# Redesigning a nanobody against the harmonin PDZ domain

The target was the PDZ domain of bovine harmonin, a scaffold protein. The binder was a nanobody of 118 residues. Every structure and outcome below was computed, not measured: the effects were read from a model's predicted interfaces, and no experiment has confirmed them. Both chains are numbered sequentially as shown, not by an antibody scheme.

Target: DVRLLRVKKEGALDLALEGGVDSPIGKVVVSAVYEGGAAERHGGIVKGDEIMAINGKIVTDYTLAEAEAALQKAWNQGDWIDLVV

Starting binder: QVQLQESGGGLVQPGGSLRLSCIASGRTSSIAMGGWFRQVPGKERTFVSGIILDGNSTYYVNSVKGRFTISRDRAKNTVYLQMNSLKPEDTAVYYCAAGLDGDRKTYWGQGTQVTVSS

Structure prediction before any mutation:
Amino acid sequence: DVRLLRVKKEGALDLALEGGVDSPIGKVVVSAVYEGGAAERHGGIVKGDEIMAINGKIVTDYTLAEAEAALQKAWNQGDWIDLVV
Amino acid sequence: QVQLQESGGGLVQPGGSLRLSCIASGRTSSIAMGGWFRQVPGKERTFVSGIILDGNSTYYVNSVKGRFTISRDRAKNTVYLQMNSLKPEDTAVYYCAAGLDGDRKTYWGQGTQVTVSS
Repeated sequence: DVRLLRVKKEGALDLALEGGVDSPIGKVVVSAVYEGGAAERHGGIVKGDEIMAINGKIVTDYTLAEAEAALQKAWNQGDWIDLVV
Repeated sequence: QVQLQESGGGLVQPGGSLRLSCIASGRTSSIAMGGWFRQVPGKERTFVSGIILDGNSTYYVNSVKGRFTISRDRAKNTVYLQMNSLKPEDTAVYYCAAGLDGDRKTYWGQGTQVTVSS
């Protein structure tokens, strides 16, 4: 179930998150992979996946807001994003 | 295509140390990420440690931080996991994994058993 993924930066990422340590879910999960975005084109990420790390930062104890900020920051850097899901 | 082979597992007493190795072959120049996972029978495989090969960024789950060290030797196409201060709860099959640039597939080794018991 777990994967090490490099998602190439082409257009918008279009990956939605939900949960967070501050929620009943207690973990950061993918709520949607939007049509036409980089996450969909990669094909290795699906709804329900837990995000464990973003660009080498463990996010399992992050709030949703912190995880969304980390994802945005990572997407604004370089030509790709590295995920552990 | 990449093939991974772990080695270095074994039986060790609590407080002991082991060093795991993961040798990669095949299209190794495409490897962007390395990592170690572990699995206890009847449970899901869980993340332990990762390395982003560009710039050698390393990261660890809290339960192993300070005890385990991931590293790599580019010339040997090998990723290591140095495990110190081992505890019975570290007992598991340890798998190395690789994520590639340009490939959505995660590649796995066959696993190596680590047993921490008195």

## The starting design

In the modelled complex, the binder lay along the target strand Arg3 to Arg6 and reached the neighboring residues Asp82 and Val84. From CDR1, binder Met33 covered target Leu4, Leu5 and Asp82. From CDR2, binder Asp54 formed a salt bridge with target Arg6, while binder Tyr59 sat against target Ala53, Gly56, Ile58 and Val84. CDR3 supplied binder Asp101, also paired with target Arg6, and binder Arg104 and Thr106, which hydrogen-bonded to the target backbone. Framework residues Phe37 and Phe47 added hydrophobic contact. This design was the first incumbent.

## p.Asp54Thr + p.Leu100Phe

Two changes came together. Binder Asp54, in CDR2, held the salt bridge with target Arg6; binder Leu100, in CDR3, only grazed that arginine. Status of p.Asp54Thr + p.Leu100Phe: predicted affinity fell far below the incumbent's, which stayed in place. The model gave no trustworthy placement for the mutant, so no new contacts could be read. Threonine has no charge to pair with arginine, a likely factor, though the phenylalanine's share is unknown.

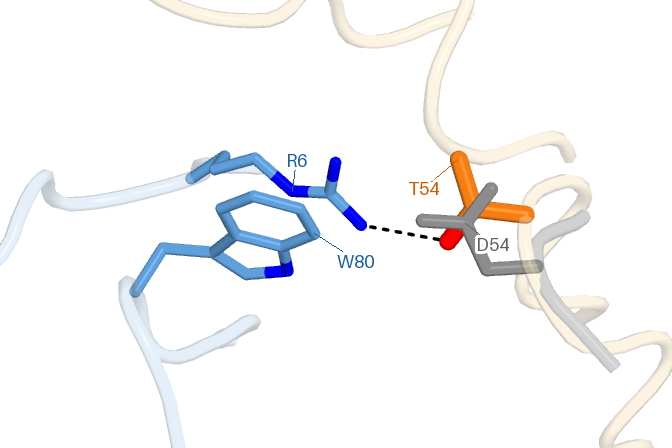
Close-up of p.Asp54Thr near target Arg6 and Trp80, with the old side chain gray, the new one orange and target residues blue. Dashes in these pictures mark polar contacts in a single prediction; only those that persist from model to model count as bonds in the text.

## p.Gly99Met

Binder Gly99, in CDR3, made only light contact with target Leu4. Our calculations indicated that p.Gly99Met strongly disfavored complex formation with the target, and the incumbent stayed. Again the model settled on no reliable arrangement. Methionine is hydrophobic, as is target Leu4, so polarity offered no ready explanation.

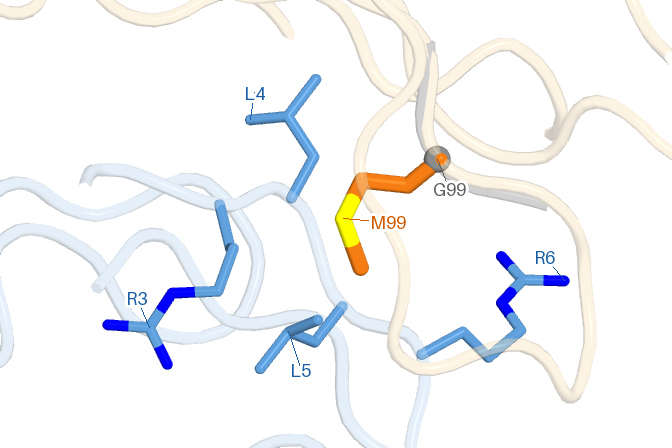
Close-up of p.Gly99Met, laid onto the earlier design's pose, with target Arg3, Leu4, Leu5 and Arg6.

## p.Met33Leu + p.Thr106Asn

Binder Met33, in CDR1, covered target Leu4, Leu5 and Asp82. Binder Thr106, in CDR3, lay against target Arg3 and Leu4, and its side chain hydrogen-bonded to the backbone of Leu4. Under p.Met33Leu + p.Thr106Asn, the interface with the target was predicted to become much weaker, so neither change was kept. The mutant's placement was too uncertain to interpret. Both substitutions are chemically mild, and the cause remained unexplained.

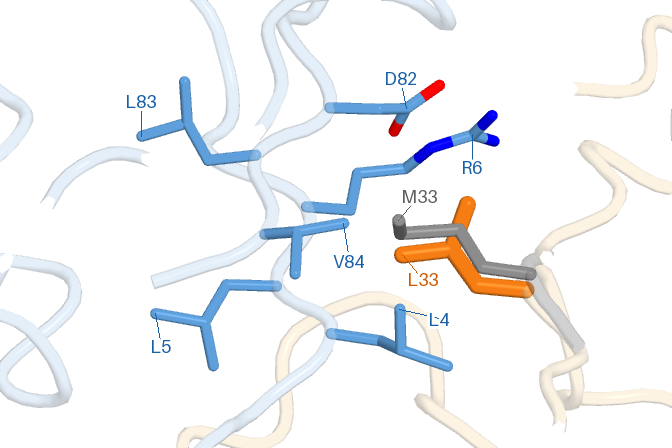
Close-up of p.Met33Leu with target Leu4, Leu5, Arg6, Asp82, Leu83 and Val84.

## p.Met33Ser

The same binder methionine, still against target Leu4, Leu5 and Asp82, was changed alone. With p.Met33Ser, the binder appeared in the model to bind the target far less tightly, and the incumbent held. No dependable pose emerged. Serine is smaller and polar, so it probably gave up hydrophobic cover over the target's leucines.

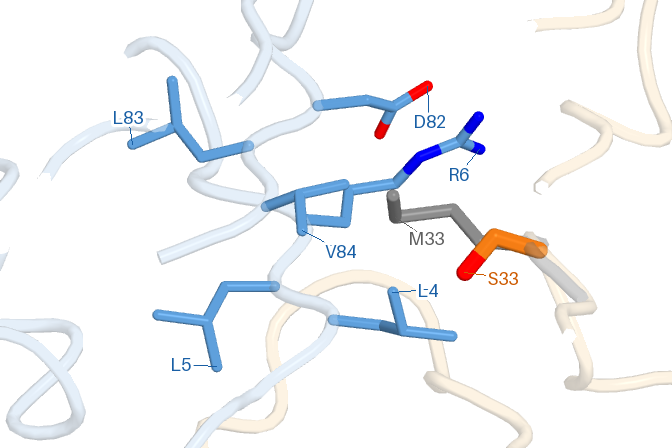
Close-up of p.Met33Ser, laid onto the earlier design's pose, with target Leu4, Leu5, Arg6, Asp82, Leu83 and Val84.

## p.Ser57Asn + p.Gly99Leu

Binder Ser57, in CDR2, had no steady contact with the target, and binder Gly99 still only brushed target Leu4. Under p.Ser57Asn + p.Gly99Leu, predicted binding to the target was better, and this mutant became the incumbent. The Asn57 side chain hydrogen-bonded to the backbone of target Asn55, while Leu99 lay against target Leu4, Leu5 and Arg6. Elsewhere, binder Phe37 gained target Val84, Arg45 gained Val2, and Asn62 gained a hydrogen bond to Asp61. Binder Ala32 lost target Arg6, Met33 lost Leu5, and Ala97 lost its firm contact with Leu4. Added hydrophobic contact from leucine was a plausible reason, but the two changes were not separated.

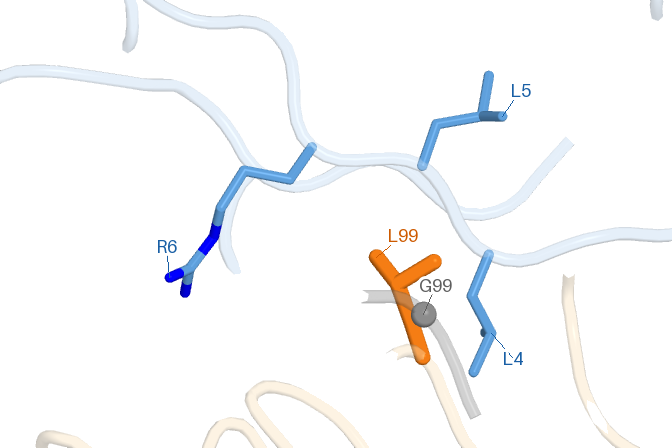
Close-up of p.Gly99Leu with target Leu4, Leu5 and Arg6.

## p.Met33Leu

In the new incumbent, binder Met33 touched target Leu4 and Asp82. Status of p.Met33Leu: predicted affinity improved over the incumbent's, and the change was carried forward. Leu33 kept both contacts. Binder Ile52 lost its contact with target Asp82, and Asn57 lost its hydrogen bond to the Asn55 backbone, so the contacts did not explain the gain. Leucine did at least preserve the hydrophobic character that serine lacked. The same change had failed earlier alongside p.Thr106Asn, when position 99 was still glycine.

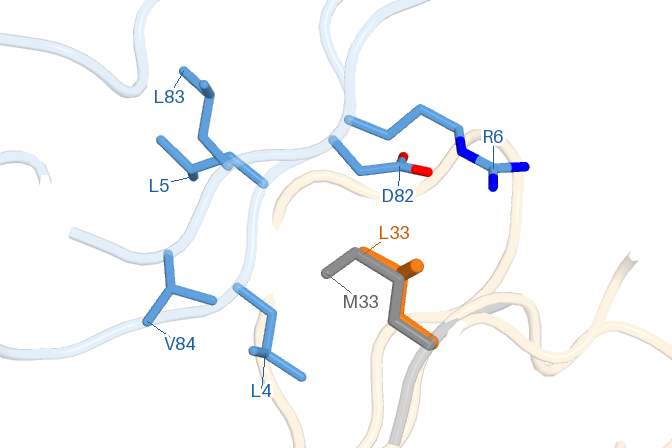
Close-up of p.Met33Leu with target Leu4, Leu5, Arg6, Asp82, Leu83 and Val84.

## p.Leu99Ile

Binder Leu99 rested on target Leu4, Leu5 and Arg6. Our calculations indicated that p.Leu99Ile strongly disfavored complex formation with the target; the incumbent remained. The mutant had no pose worth reading. Isoleucine matches leucine in size and polarity but branches at a different point, so side-chain shape may have mattered.

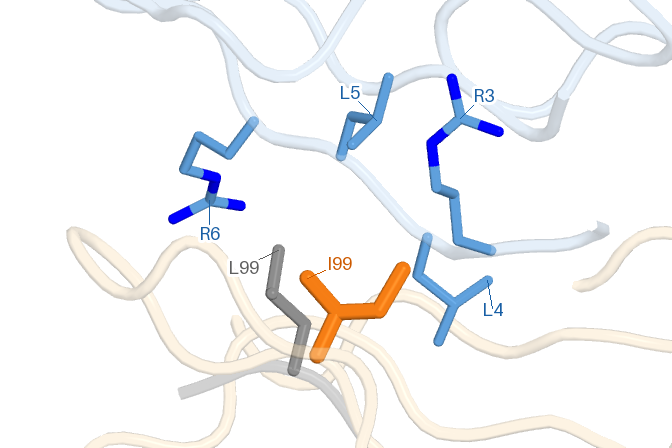
Close-up of p.Leu99Ile, laid onto the earlier design's pose, with target Arg3, Leu4, Leu5 and Arg6.

## p.Ala97Ile

Binder Ala97, in CDR3, skimmed target Leu4. Under p.Ala97Ile, the interface with the target was predicted to become much weaker, and the change was dropped. The binder took up a different pose, in which Ile97 had no lasting target contact. The larger side chain may not have fitted the original arrangement.

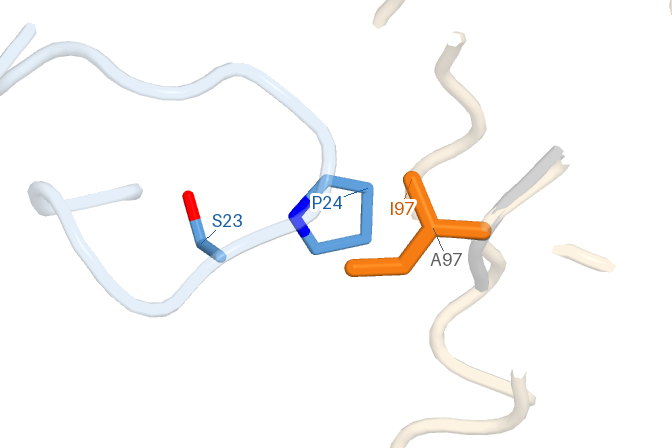
Close-up of p.Ala97Ile, with the old binder laid onto the new pose, showing target Ser23 and Pro24.

## p.Leu99Val

Position 99 was changed again, from the leucine resting on target Leu4, Leu5 and Arg6. With p.Leu99Val, the binder appeared in the model to bind the target less tightly, and the incumbent stayed. Val99 reached only target Leu4. Binder Ala32 and Leu33 gained target Arg6, and Phe37 gained Arg3, but Thr106 no longer packed against Leu4 and Trp108 lost Val2. Valine is smaller than leucine and probably covered less of the target.

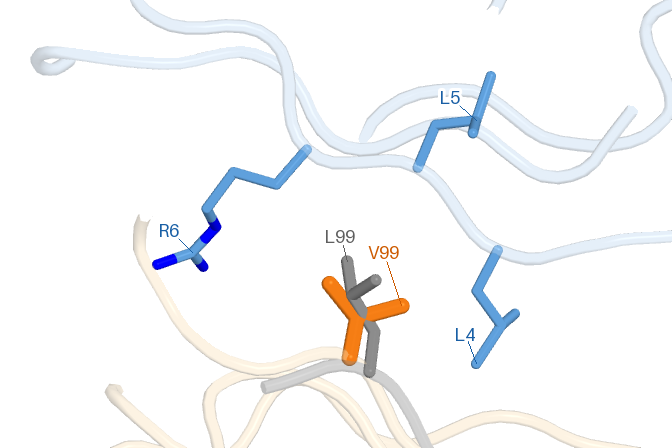
Close-up of p.Leu99Val with target Leu4, Leu5 and Arg6.

## p.Tyr59Ile

Binder Tyr59, in CDR2, touched target Ala53, Gly56, Ile58 and Val84. Under p.Tyr59Ile, predicted binding to the target was much worse, and the tyrosine was retained. The model could not place the mutant with confidence. Isoleucine is hydrophobic but has no aromatic ring, and that loss may have contributed.

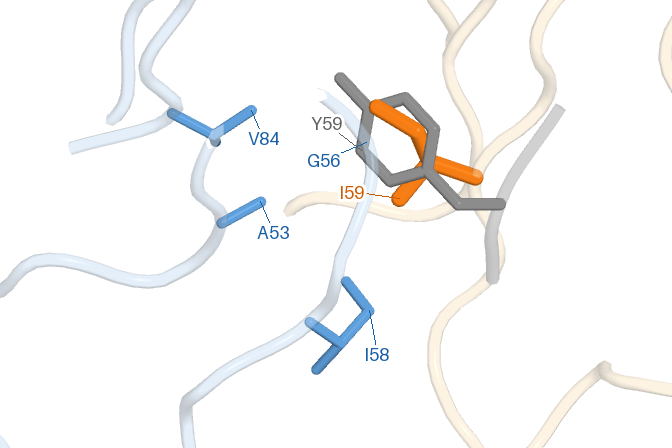
Close-up of p.Tyr59Ile with target Ala53, Gly56, Ile58 and Val84.

## p.Thr106Asn

Binder Thr106 contacted target Arg3 and Leu4, with its side chain hydrogen-bonded to the Leu4 backbone. Status of p.Thr106Asn: predicted affinity improved over the incumbent's, and the mutant took its place. Asn106 kept all of those contacts, as its polar side chain allows. Binder Phe37 lost target Val84 and Trp108 lost Val2, so the contact list did not account for the improvement.

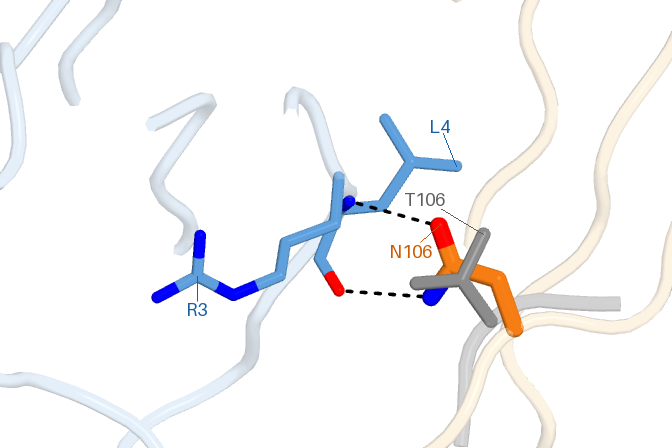
Close-up of p.Thr106Asn with target Arg3 and Leu4.

## p.Arg104Val + p.Asn106Phe

Binder Arg104, in CDR3, lay against target His42 and Gly43 and hydrogen-bonded to the backbone of both. Binder Asn106 held target Arg3 and Leu4, including the Leu4 backbone. Our calculations indicated that p.Arg104Val + p.Asn106Phe strongly disfavored complex formation with the target, and the incumbent stood. No credible pose was found. Neither new side chain can hydrogen-bond, a likely problem, though the two contributions could not be divided.

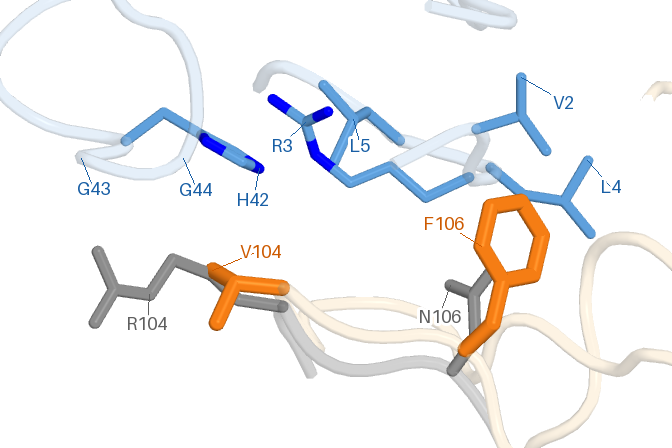
Close-up of p.Arg104Val + p.Asn106Phe, laid onto the earlier design's pose, with target Val2, Arg3, Leu4, Leu5, His42, Gly43 and Gly44.

## p.Tyr59Trp

Binder Tyr59 still met target Ala53, Gly56, Ile58 and Val84. Under p.Tyr59Trp, the interface with the target was predicted to become much weaker, so the tyrosine stayed. Trp59 kept only target Gly56 and Val84. Nearby, binder Phe47 lost target Met52 and Ile52 lost Asn55. Tryptophan is aromatic but larger, and its bulk probably suited this site poorly.

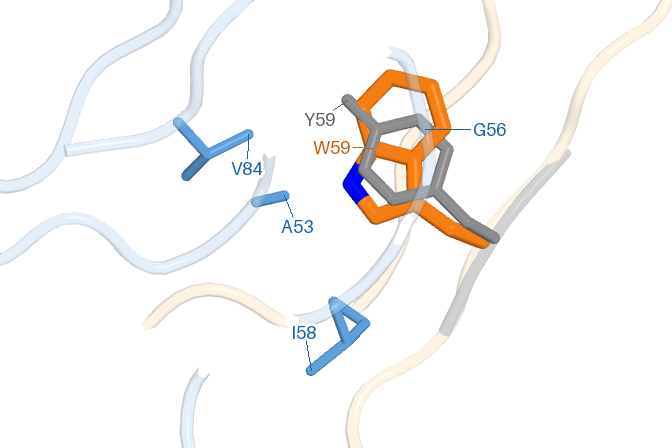
Close-up of p.Tyr59Trp with target Ala53, Gly56, Ile58 and Val84.

## p.Gly34Ala

Binder Gly34, in CDR1, came only lightly against target Leu4. With p.Gly34Ala, the binder appeared in the model to bind the target about as tightly, and the incumbent was left unchanged. Ala34 made the same slight contact, which fits so small an addition.

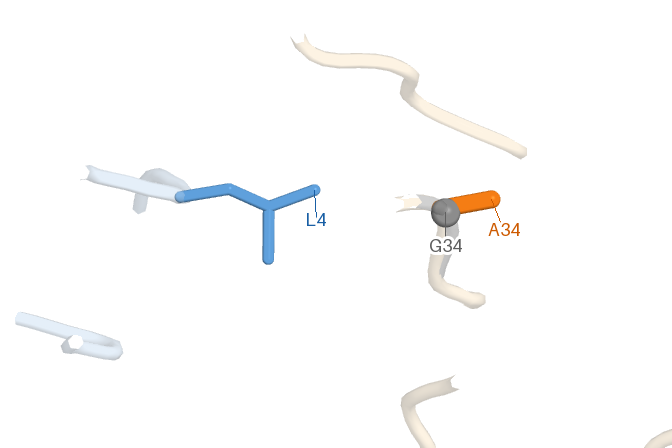
Close-up of p.Gly34Ala with target Leu4.

## p.Asn106Tyr

Binder Asn106 lay on target Arg3 and Leu4 and hydrogen-bonded to the Leu4 backbone. Under p.Asn106Tyr, predicted binding to the target was much worse, and asparagine was kept. The model offered no firm placement. Tyrosine can still hydrogen-bond, so its greater size was the likelier difficulty.

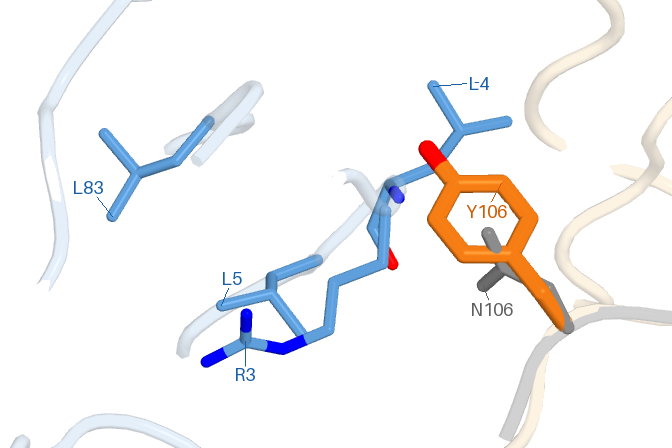
Close-up of p.Asn106Tyr, laid onto the earlier design's pose, with target Arg3, Leu4, Leu5 and Leu83.

## p.Arg104Asn

Binder Arg104 gripped target His42 and Gly43, including hydrogen bonds to both backbones. Status of p.Arg104Asn: predicted affinity was about level with the incumbent's, which kept its arginine. Asn104 hydrogen-bonded to the His42 backbone and to His42 itself, and lay against that residue, but lost Gly43. A polar side chain able to hydrogen-bond may be what this site needs.

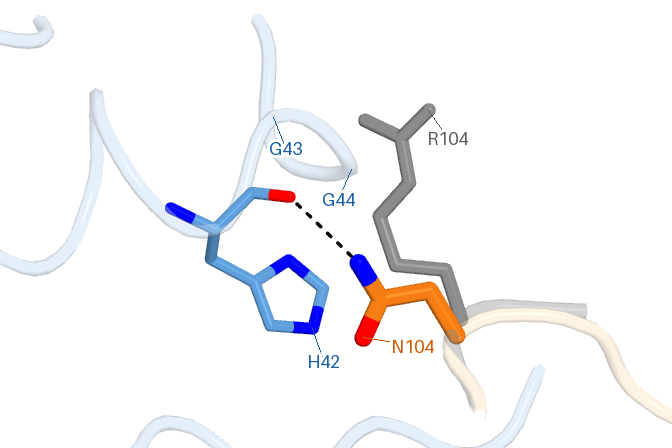
Close-up of p.Arg104Asn with target His42, Gly43 and Gly44.

## p.Asp54Tyr

Binder Asp54 still formed its salt bridge with target Arg6. Our calculations indicated that p.Asp54Tyr strongly disfavored complex formation with the target, and the aspartate remained. Tyr54 only grazed Arg6. Like threonine, tyrosine lacks the negative charge that would pair with arginine.

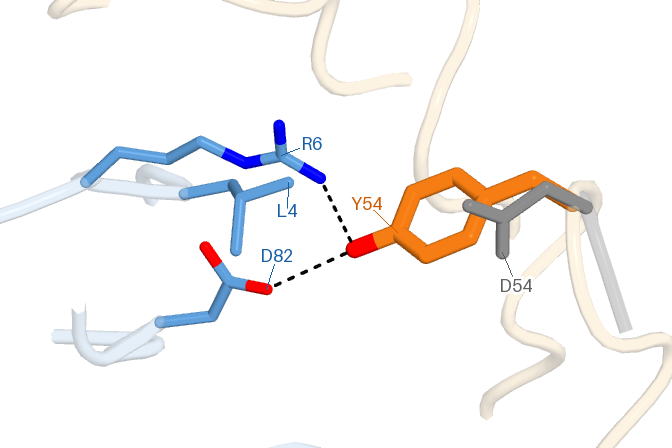
Close-up of p.Asp54Tyr, with the old binder laid onto the new pose, showing target Leu4, Arg6 and Asp82.

## p.Ile52Tyr

Binder Ile52, in CDR2, rested on target Asn55. Under p.Ile52Tyr, the interface with the target was predicted to become much weaker, and the change was not kept. Tyr52 hydrogen-bonded to the Gly56 backbone and touched target Asp82. However, binder Phe47 lost target Met52, Tyr59 lost Ile58, and Arg104 lost its hydrogen bond to the Gly43 backbone. The larger side chain probably disturbed its neighbors.

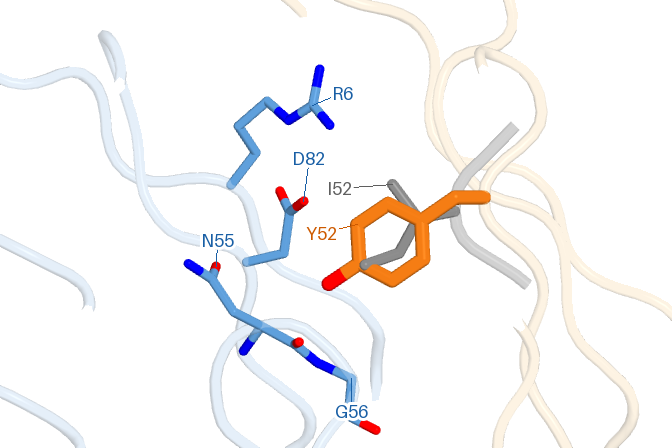
Close-up of p.Ile52Tyr with target Arg6, Asn55, Gly56 and Asp82.

## The final incumbent

The best design carried p.Met33Leu + p.Ser57Asn + p.Gly99Leu + p.Thr106Asn. Its predicted binding was far better than the starting design's, and its interface was modelled with confidence.

Final binder: QVQLQESGGGLVQPGGSLRLSCIASGRTSSIALGGWFRQVPGKERTFVSGIILDGNNTYYVNSVKGRFTISRDRAKNTVYLQMNSLKPEDTAVYYCAALLDGDRKNYWGQGTQVTVSS

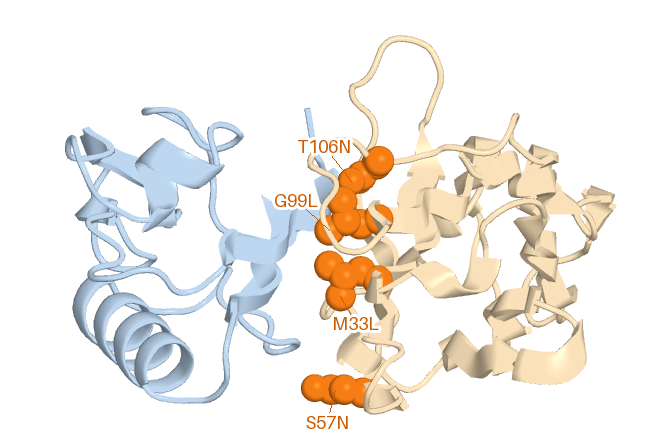
The whole final complex, with the target pale blue, the binder pale orange and the side chains that differ from the start as orange spheres.

## What this target wants from a binder

The predictions favored a hydrophobic surface over target Leu4, bordered by charged and polar contacts. At binder position 99, leucine was favored; valine was weaker, isoleucine much weaker, and methionine failed in the starting design. The gain from glycine to leucine arrived with p.Ser57Asn, whose own value is unresolved. Position 33 favored leucine over methionine once position 99 was leucine, and serine fared badly.

Position 54 favored aspartate, facing target Arg6; both uncharged replacements did poorly, one of them in a pair. Binder Asp101 met the same arginine but was never varied. Position 59 favored tyrosine over either isoleucine or tryptophan, and position 52 favored isoleucine over tyrosine.

At position 106, asparagine was favored, threonine was workable, and large aromatic residues are best avoided. Position 104 accepted arginine or asparagine beside target His42; valine was tried only in a failed pair. Position 97 favored a small residue, while position 34 tolerated glycine or alanine. Framework Phe37 and Phe47 supplied steady hydrophobic contact but were not tested.